The target was small ribosomal subunit protein bS6.

Target sequence: MREYETVYIASPELSQTQVAALNQRIHDIIEKQGGRLFYARDMGMRTLAYPIQKSKKGIYTCLDYAAQGDVVSQIERVLRLDETILRFLTVLKQDEIDVEARAAEIIARGEGESAPQTSTDFQFEPESSIPEEDE

Starting nanobody, numbered sequentially along the chain: QVQLVESGGALVQPGGSLRLSCAASGFFSRILLMRWYRQAPGKEREWVAGMNYRGSVTSYEDSVKGRFTISRDDARNTVYLQMNSLKPEDTAVYYCNVEFPPGYWGQGTQVTVSS

Predicted starting complex, target first:
Amino acid sequence: MREYETVYIASPELSQTQVAALNQRIHDIIEKQGGRLFYARDMGMRTLAYPIQKSKKGIYTCLDYAAQGDVVSQIERVLRLDETILRFLTVLKQDEIDVEARAAEIIARGEGESAPQTSTDFQFEPESSIPEEDE
Amino acid sequence: QVQLVESGGALVQPGGSLRLSCAASGFFSRILLMRWYRQAPGKEREWVAGMNYRGSVTSYEDSVKGRFTISRDDARNTVYLQMNSLKPEDTAVYYCNVEFPPGYWGQGTQVTVSS
């Protein structure tokens, strides 16, 4: 079973509840096909390299999961058909994993990585990707 | 609306035991990950223990291994932390963190271990 990372960018107008509902739908797709969603990390509001649908910002979510390739296609179909999703990108993180060993690794001190630190950096923006702070 | 409620924190003597509970309410989605953290005054919040959605995988910080046990009640979306052989250094506010997509935190429950 392979490990994938999907980053999606949602409309800045989405509520936390709406993002949670989308993530739950994706979780159901993964589990129905025997996969495992390891985490869904809220990466926050970030500035886009160029506006998408007149939005200069988007809400970034990072999904890390074990699945087979047809599950990825189903997830991407959901994201593609959802008009509140501005962009998404899926990368293969590892070709073959021990799902239980990977789950244990993630559980142990798995919180707190603000962005992926692997070759799977998904900086859609050449500019700053830090969340805006000074309001 | 989602709420996490920790309970069970108290003042206990060294060597004593406590059982903490974290109940998720107002929720319709599956809990993905469950973790306990603690924060002593003037220190950073540190991870203590965690378990996966099915309860089949657990992990512990080295200083609590063998003394603390994380468990769950699948039917009630409730996570427990059994704390045995408590030491003064275990004194902290204990936080439940539950990762649905996204993650949620409780308000914390105070555990104090002193004579």

All structures and effects described here came from computed models of the complex, not from measurements.

Against the target, the Asn52→Met + Pro101→Thr variant was predicted to perform better than the starting nanobody. The starting design could not be placed reliably on the target, whereas this variant settled into a defined position. Met52, in CDR2, lay against the target's Phe38, Ala103, Ile106 and Ile107, a nonpolar patch formed by a strand and a helix. Thr101, in CDR3, only grazed target Asp42. A flexible, hydrophobic methionine plausibly suited the patch better than a polar asparagine, although neither mutation was tested alone. The variant became the template, the design on which further mutations were made.

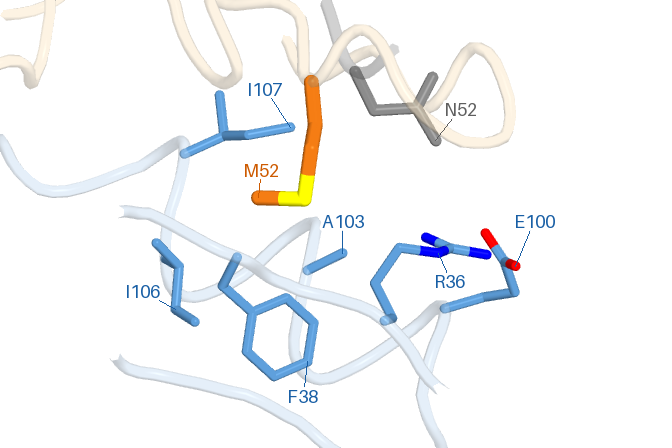
Asn52→Met beside target Phe38, Ala103, Ile106 and Ile107, with the old side chain in gray, the new one in orange and target residues in blue. The close-ups each come from a single predicted structure, whose polar contacts are dashed; the discussion ignores those that don't recur across predictions.

The predicted effect of Ser29→Asp + Gly50→Leu + Glu99→Asp was that binding became much weaker. In the template, Ser29 of CDR1 rested on target Ala20, Gly50 of CDR2 brushed target Ile107, and Glu99 of CDR3 lay against target Tyr39. The variant had no dependable binding geometry. Leucine may have crowded the hydrophobic patch, or the shorter acid at position 99 may have lacked reach, but the causes could not be separated. The template was kept.

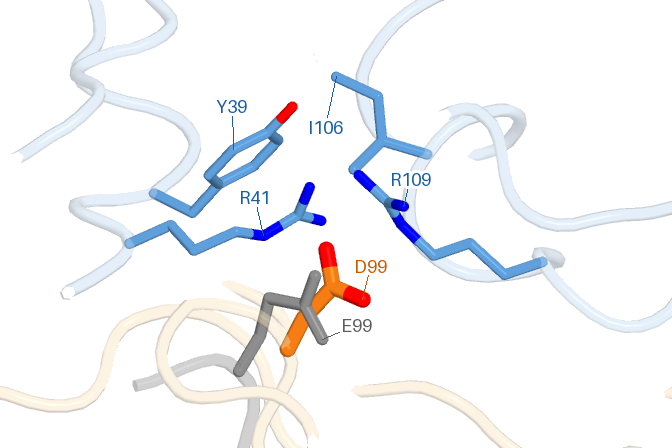
Glu99→Asp superimposed on the template's pose, near target Tyr39, Arg41, Ile106 and Arg109.

Against the template, Leu32→Ile + Arg35→Gly + Thr101→Ile lost on computed binding by a wide margin. Again no reliable complex emerged, and the mutations were dropped. In CDR1, Leu32 had nestled against target Leu37 and Tyr39, while Arg35 had leaned on target Ile107 and hydrogen-bonded to the backbone of Ile106 and Ile107. Glycine has no side chain to supply those bonds, and isoleucine branches closer to the backbone than leucine. Either change seemed a likelier cause than disturbing the faint contact between Thr101 and target Asp42.

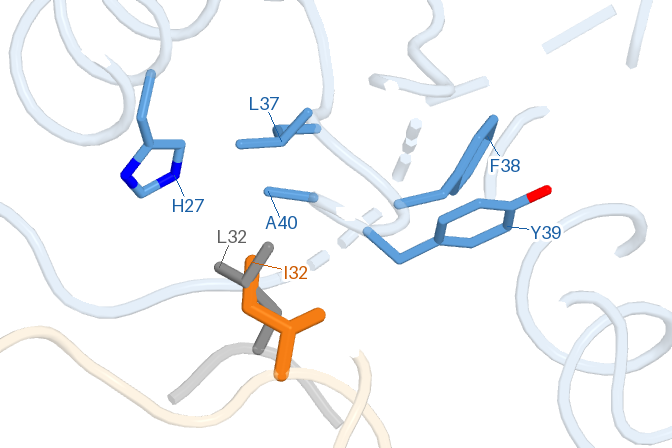
Leu32→Ile with target His27, Leu37, Phe38, Tyr39 and Ala40.

The takeaway for Leu33→Ile + Pro102→Arg was that predicted binding improved. Ile33, in CDR1, met target Ile107 as leucine had. In CDR3, a proline that had only skimmed target Asp42 gave way to an arginine that formed a salt bridge with it, the most evident candidate for the gain. The binder also shifted, parting Met52 from target Ile106 and Glu99 from target Tyr39, and bringing Arg35 near the like charge of target Arg41. Despite these apparent costs, the variant became the template.

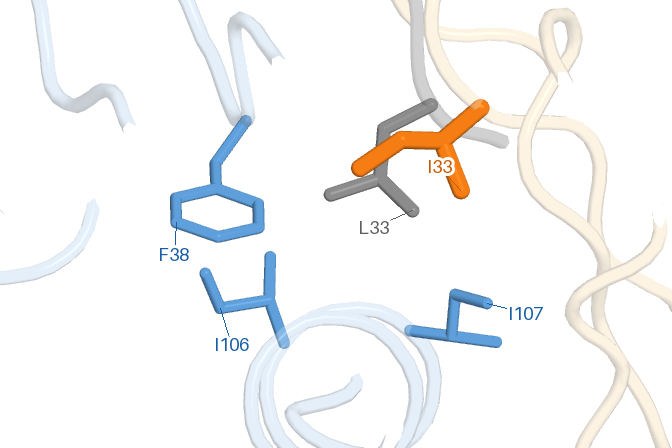
Leu33→Ile with target Phe38, Ile106 and Ile107.

The Arg35→Glu + Arg54→Phe variant was expected to leave the nanobody far less able to bind the target. It found no well-defined position and was set aside. An acid at position 35 might have seemed a good partner for target Arg41, but glutamate cannot donate the hydrogen bonds that arginine made to the target backbone. In CDR2, phenylalanine likewise could not maintain the salt bridge from Arg54 to target Glu31. Either loss could have been responsible.

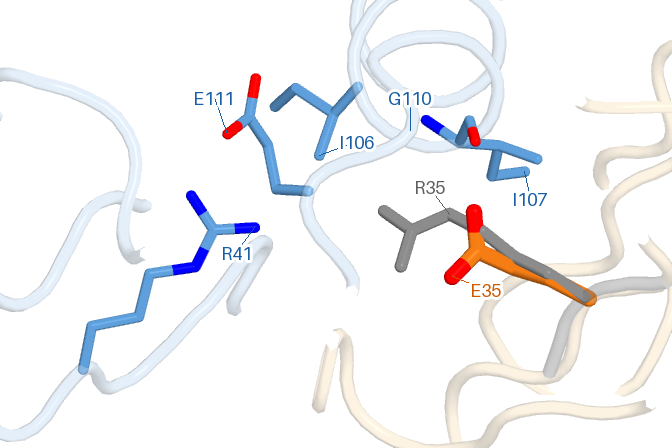
Arg35→Glu superimposed on the template's pose, near target Arg41, Ile106, Ile107 and Gly110.

With Phe100→Leu, the nanobody was predicted to rank above the template as a binder. This CDR3 residue made only glancing contact with target Ala40 before and after, so its own contacts did not explain the result. Its neighbor Thr101, however, now rested against that alanine, suggesting that the smaller side chain let the loop settle closer to the target strand. Leu100 was carried forward.

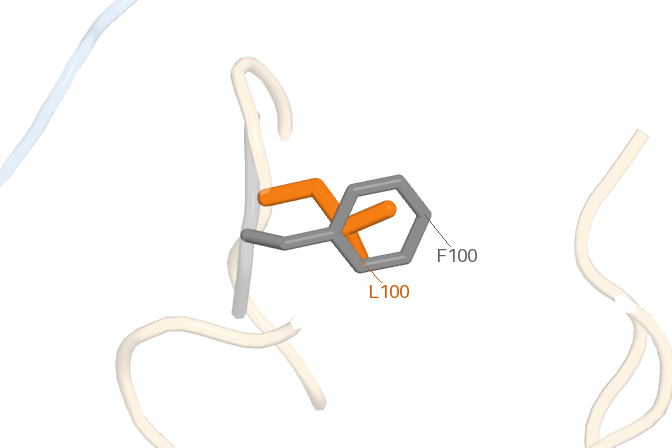
Phe100→Leu, with no target residue near enough to be drawn.

Against the target, the Arg30→Ser + Gly55→Ser + Ser56→Gly variant was computed to perform better than the template. In CDR1, Arg30 had lain on target Ala20, whereas serine only brushed Ala20 and Gln24. In CDR2, Ser55 made fuller contact with target Arg36 than glycine had, and position 56 had no lasting contact in either form. Met52 regained target Ile106 and Arg54 added a hydrogen bond to target His27, while the binder's Val57 left target Ala103, Ala104 and Ile107. The benefit may have come from this reseating of CDR2, and all three mutations entered the template.

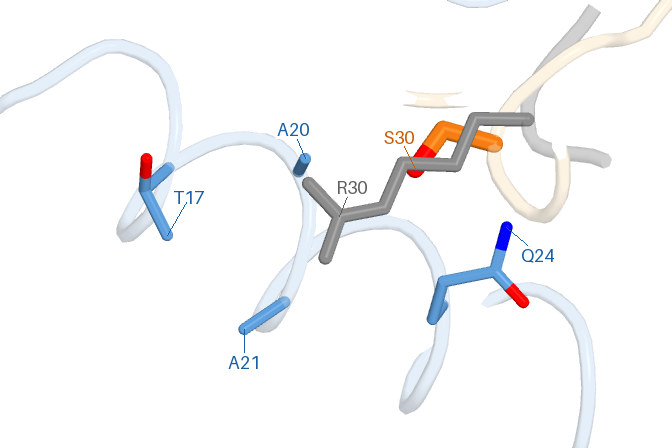
Arg30→Ser with target Thr17, Ala20, Ala21 and Gln24.

The expected effect of Phe27→His + Ser30→Phe + Met51→Trp was a marked weakening of binding. In CDR1, His27 gave up a light touch on target Thr17, while Phe30 pressed against target Ala20 and Gln24. Trp51, in CDR2, remained at the fringe of target Ile107. Elsewhere, Val57 returned to target Ala103 and Ile107, and Arg54 lost a hydrogen bond to target Gln24. The added bulk may have disturbed the seating of the loops, though the contacts gave no clear cause for so large a drop. None of the mutations was retained.

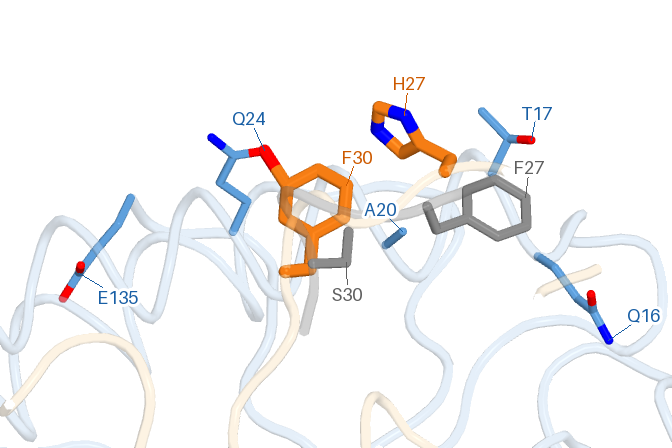
Ser30→Phe and Phe27→His with target Gln16, Thr17, Ala20 and Gln24.

Against the template, Tyr53→Arg + Gly103→Thr roughly tied on predicted binding. Position 53, in CDR2, had no persistent partner before or after. In CDR3, position 103 lost its backbone hydrogen bond to target Glu111, but the binder's Tyr37 bonded to that glutamate's backbone and its Arg45 formed a salt bridge with the side chain. Arg54 again released target Gln24. Gains and losses apparently balanced, and the template stayed unchanged.

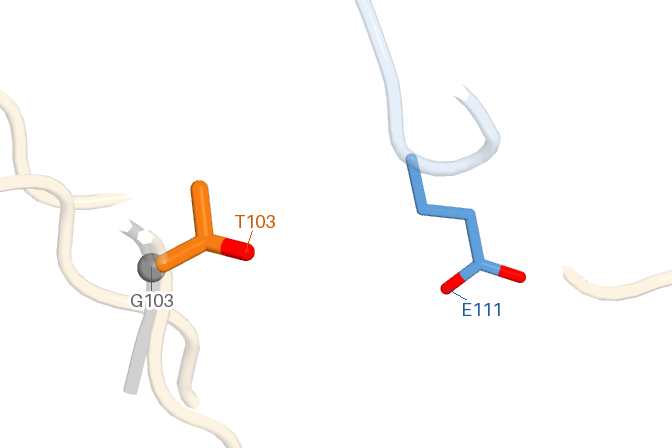
Gly103→Thr with target Glu111.

For Glu99→Gln + Thr101→Pro, the takeaway was that modelled binding deteriorated sharply. In the template, Glu99 by now formed a salt bridge with target Arg41. Neutral glutamine instead turned toward target Gly112 and Glu113, and Arg35 paired with the latter. Pro101 preserved a backbone hydrogen bond with target Asp42 but lost threonine's close fit against Ala40 and Asp42, while Ile33 came away from target Ile107. The new contacts seemingly could not replace those along the target strand, even with Arg35 clear of target Arg41. The variant was discarded.

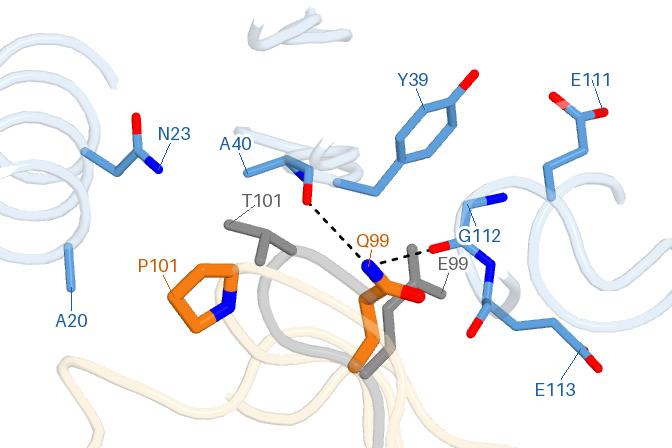
Thr101→Pro and Glu99→Gln with target Tyr39, Ala40, Gly112 and Glu113.

The Ser30→Arg + Met52→Glu variant was predicted to leave the nanobody much less able to bind. Both new side chains nevertheless found partners: Arg30 hydrogen-bonded to target Gln24 and formed salt bridges with Asp28 and Glu31, and Glu52 paired with target Arg36. Position 52, however, lost target Phe38, Ala103 and Ile106, while Ser55 left target Arg36 and Arg54 left target Gln24. Since earlier templates had tolerated Arg30, the likelier cause was a charge replacing methionine on the nonpolar patch, a cost that extra salt bridges apparently did not repay. The template stood.

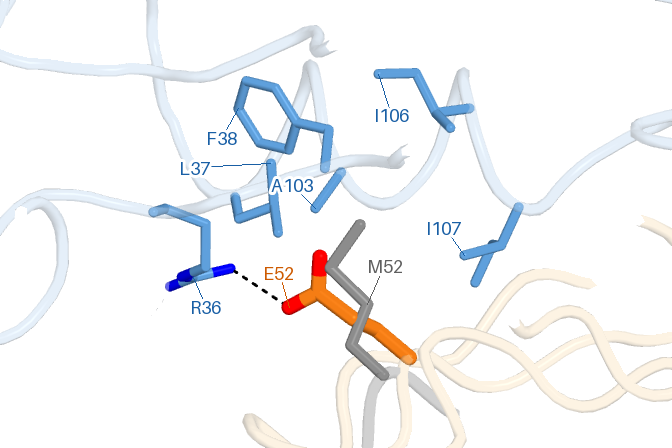
Met52→Glu with target Arg36, Phe38, Ala103, Ile106 and Ile107.

With Ser30→Ile + Leu32→Trp + Ile33→Val, the binder was expected to rank far below the template. Ile30 lay against target Gln24, and Val33 still reached target Ile107. Yet where Leu32 had fitted against target Leu37, Tyr39 and Ala40, tryptophan merely grazed Ala40. The binder moved, with Arg35 and Tyr37 bonding to the target backbone at Arg109 and Glu111, respectively. Arg35 also lost target Gly110, and Arg54 its hydrogen bond to target His27. The indole ring was perhaps too large for leucine's site, and the set was not adopted.

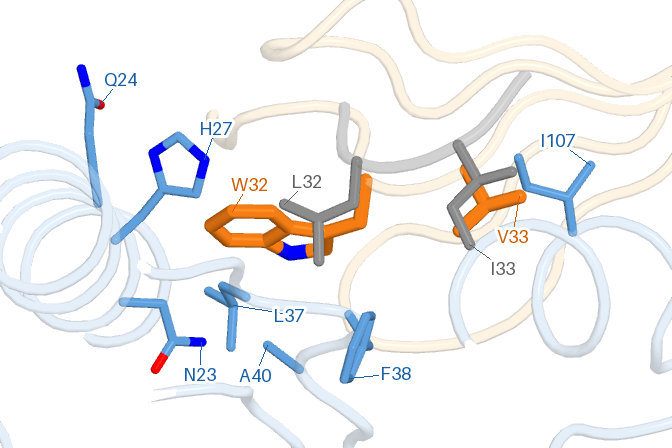
Leu32→Trp and Ile33→Val with target His27, Leu37, Phe38, Ala40 and Ile107.

Against the target, the Phe28→Tyr + Ser29→Asp + Tyr53→Arg variant was predicted to outperform the template. Positions 28 and 53 made no sustained contact. In CDR1, Asp29 turned a marginal contact with target Gln24 into a backbone hydrogen bond, as Arg54 gave up its own bond to that residue. The binder's framework Gln1 also came to rest on target Gln16. With no new salt bridge, a subtle adjustment of CDR1 was a plausible explanation. The variant became the template, and its success suggested that Asp29 had not by itself spoiled the earlier variant containing it.

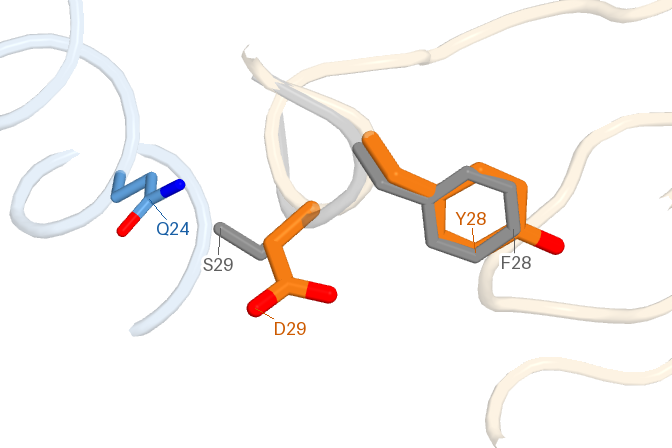
Ser29→Asp and Phe28→Tyr with target Gln24.

The predicted effect of Arg35→Val + Glu99→Tyr was that binding became far weaker. Valine scarcely reached target Ile107, forfeiting arginine's hydrogen bonds to the helix backbone and its contact with target Gly110. Tyr99 spread across target Tyr39, Ala40 and Glu111 and bonded to the backbone of Ala40 and Arg41, but the salt bridge to Arg41 was gone. Ile33 also lost target Ile107. A broader aromatic contact appeared to be a poor substitute for these specific polar interactions, and the template was retained.

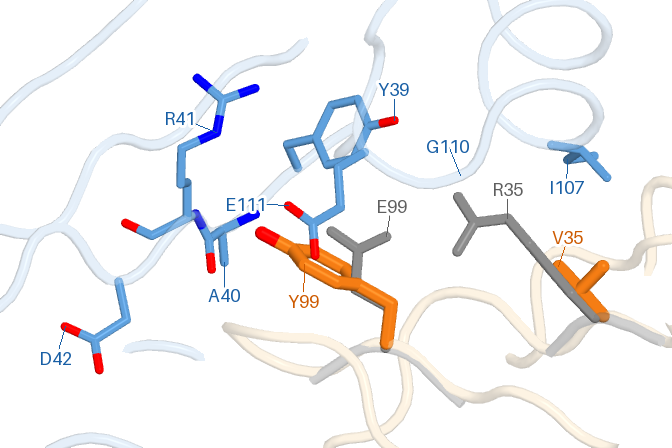
Glu99→Tyr and Arg35→Val with target Tyr39, Ala40, Arg41, Ile107 and Glu111.

Against the template, Arg54→Gln + Arg102→Asn lost heavily on modelled binding. Gln54 still lay against target His27 but lacked the salt bridges to target Asp28 and Glu31. Asn102 surrendered the salt bridge to target Asp42, only skimming it and Gln16, and the binder's Gln1 withdrew from target Gln16. Neutral amides apparently could not stand in for long, positive side chains opposite these acids, though the share of each mutation was unresolved. Neither was kept.

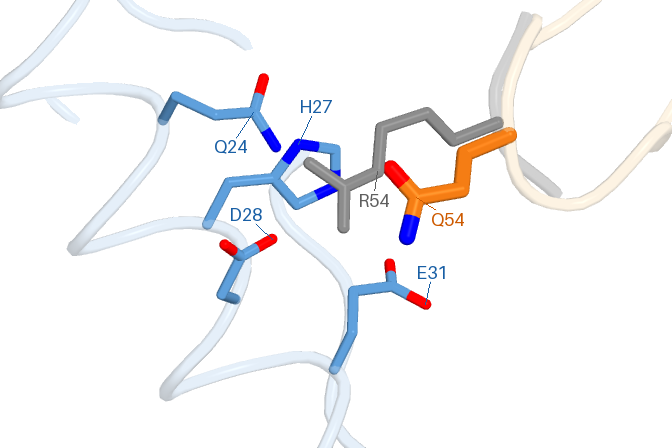
Arg54→Gln with target Gln24, His27, Asp28 and Glu31.

The best design was therefore the template established by Phe28→Tyr + Ser29→Asp + Tyr53→Arg, which also carried Ser30, Ile33, Met52, Ser55, Gly56, Leu100, Thr101 and Arg102 from earlier variants. Its interface was modelled with confidence, and it was predicted to bind far better than the starting nanobody.

Final sequence: QVQLVESGGALVQPGGSLRLSCAASGFYDSILIMRWYRQAPGKEREWVAGMMRRSGVTSYEDSVKGRFTISRDDARNTVYLQMNSLKPEDTAVYYCNVELTRGYWGQGTQVTVSS

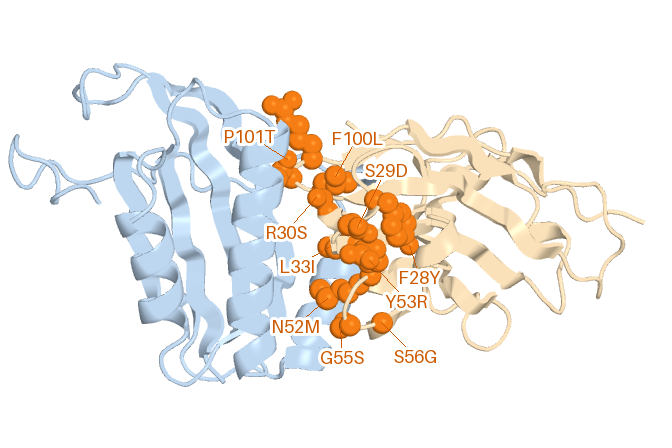
The final complex, with the target in pale blue, the binder in pale orange and side chains that differ from the start as orange spheres.

Overall, the predictions favored a binder with medium-sized hydrophobic side chains on the target's nonpolar surfaces: Met52 on the patch of target Phe38, Ala103, Ile106 and Ile107, Ile33 on target Ile107, and Leu32 against target Leu37, Tyr39 and Ala40. The framework's Trp47 added contact with target Ile107 and Ala108. Around these, they favored matched charges, with Arg54 facing target Asp28 and Glu31, Glu99 facing target Arg41, and Arg102 facing target Asp42. They also favored arginine at position 35 as a hydrogen-bond donor to the target helix, despite the nearby like charge, and small polar residues at close approaches, namely Ser30 at target Gln24, Ser55 at target Arg36, and Thr101 along target Ala40 and Asp42.

The predictions disfavored variants that put a charge at binder position 52, placed bulky rings at positions 30 or 32, replaced Arg35, or neutralized the salt-bridging residues, even when new contacts appeared in exchange. Only the preference for leucine over phenylalanine at position 100 was tested alone, so the others remained inferences from contacts and from mutations made together.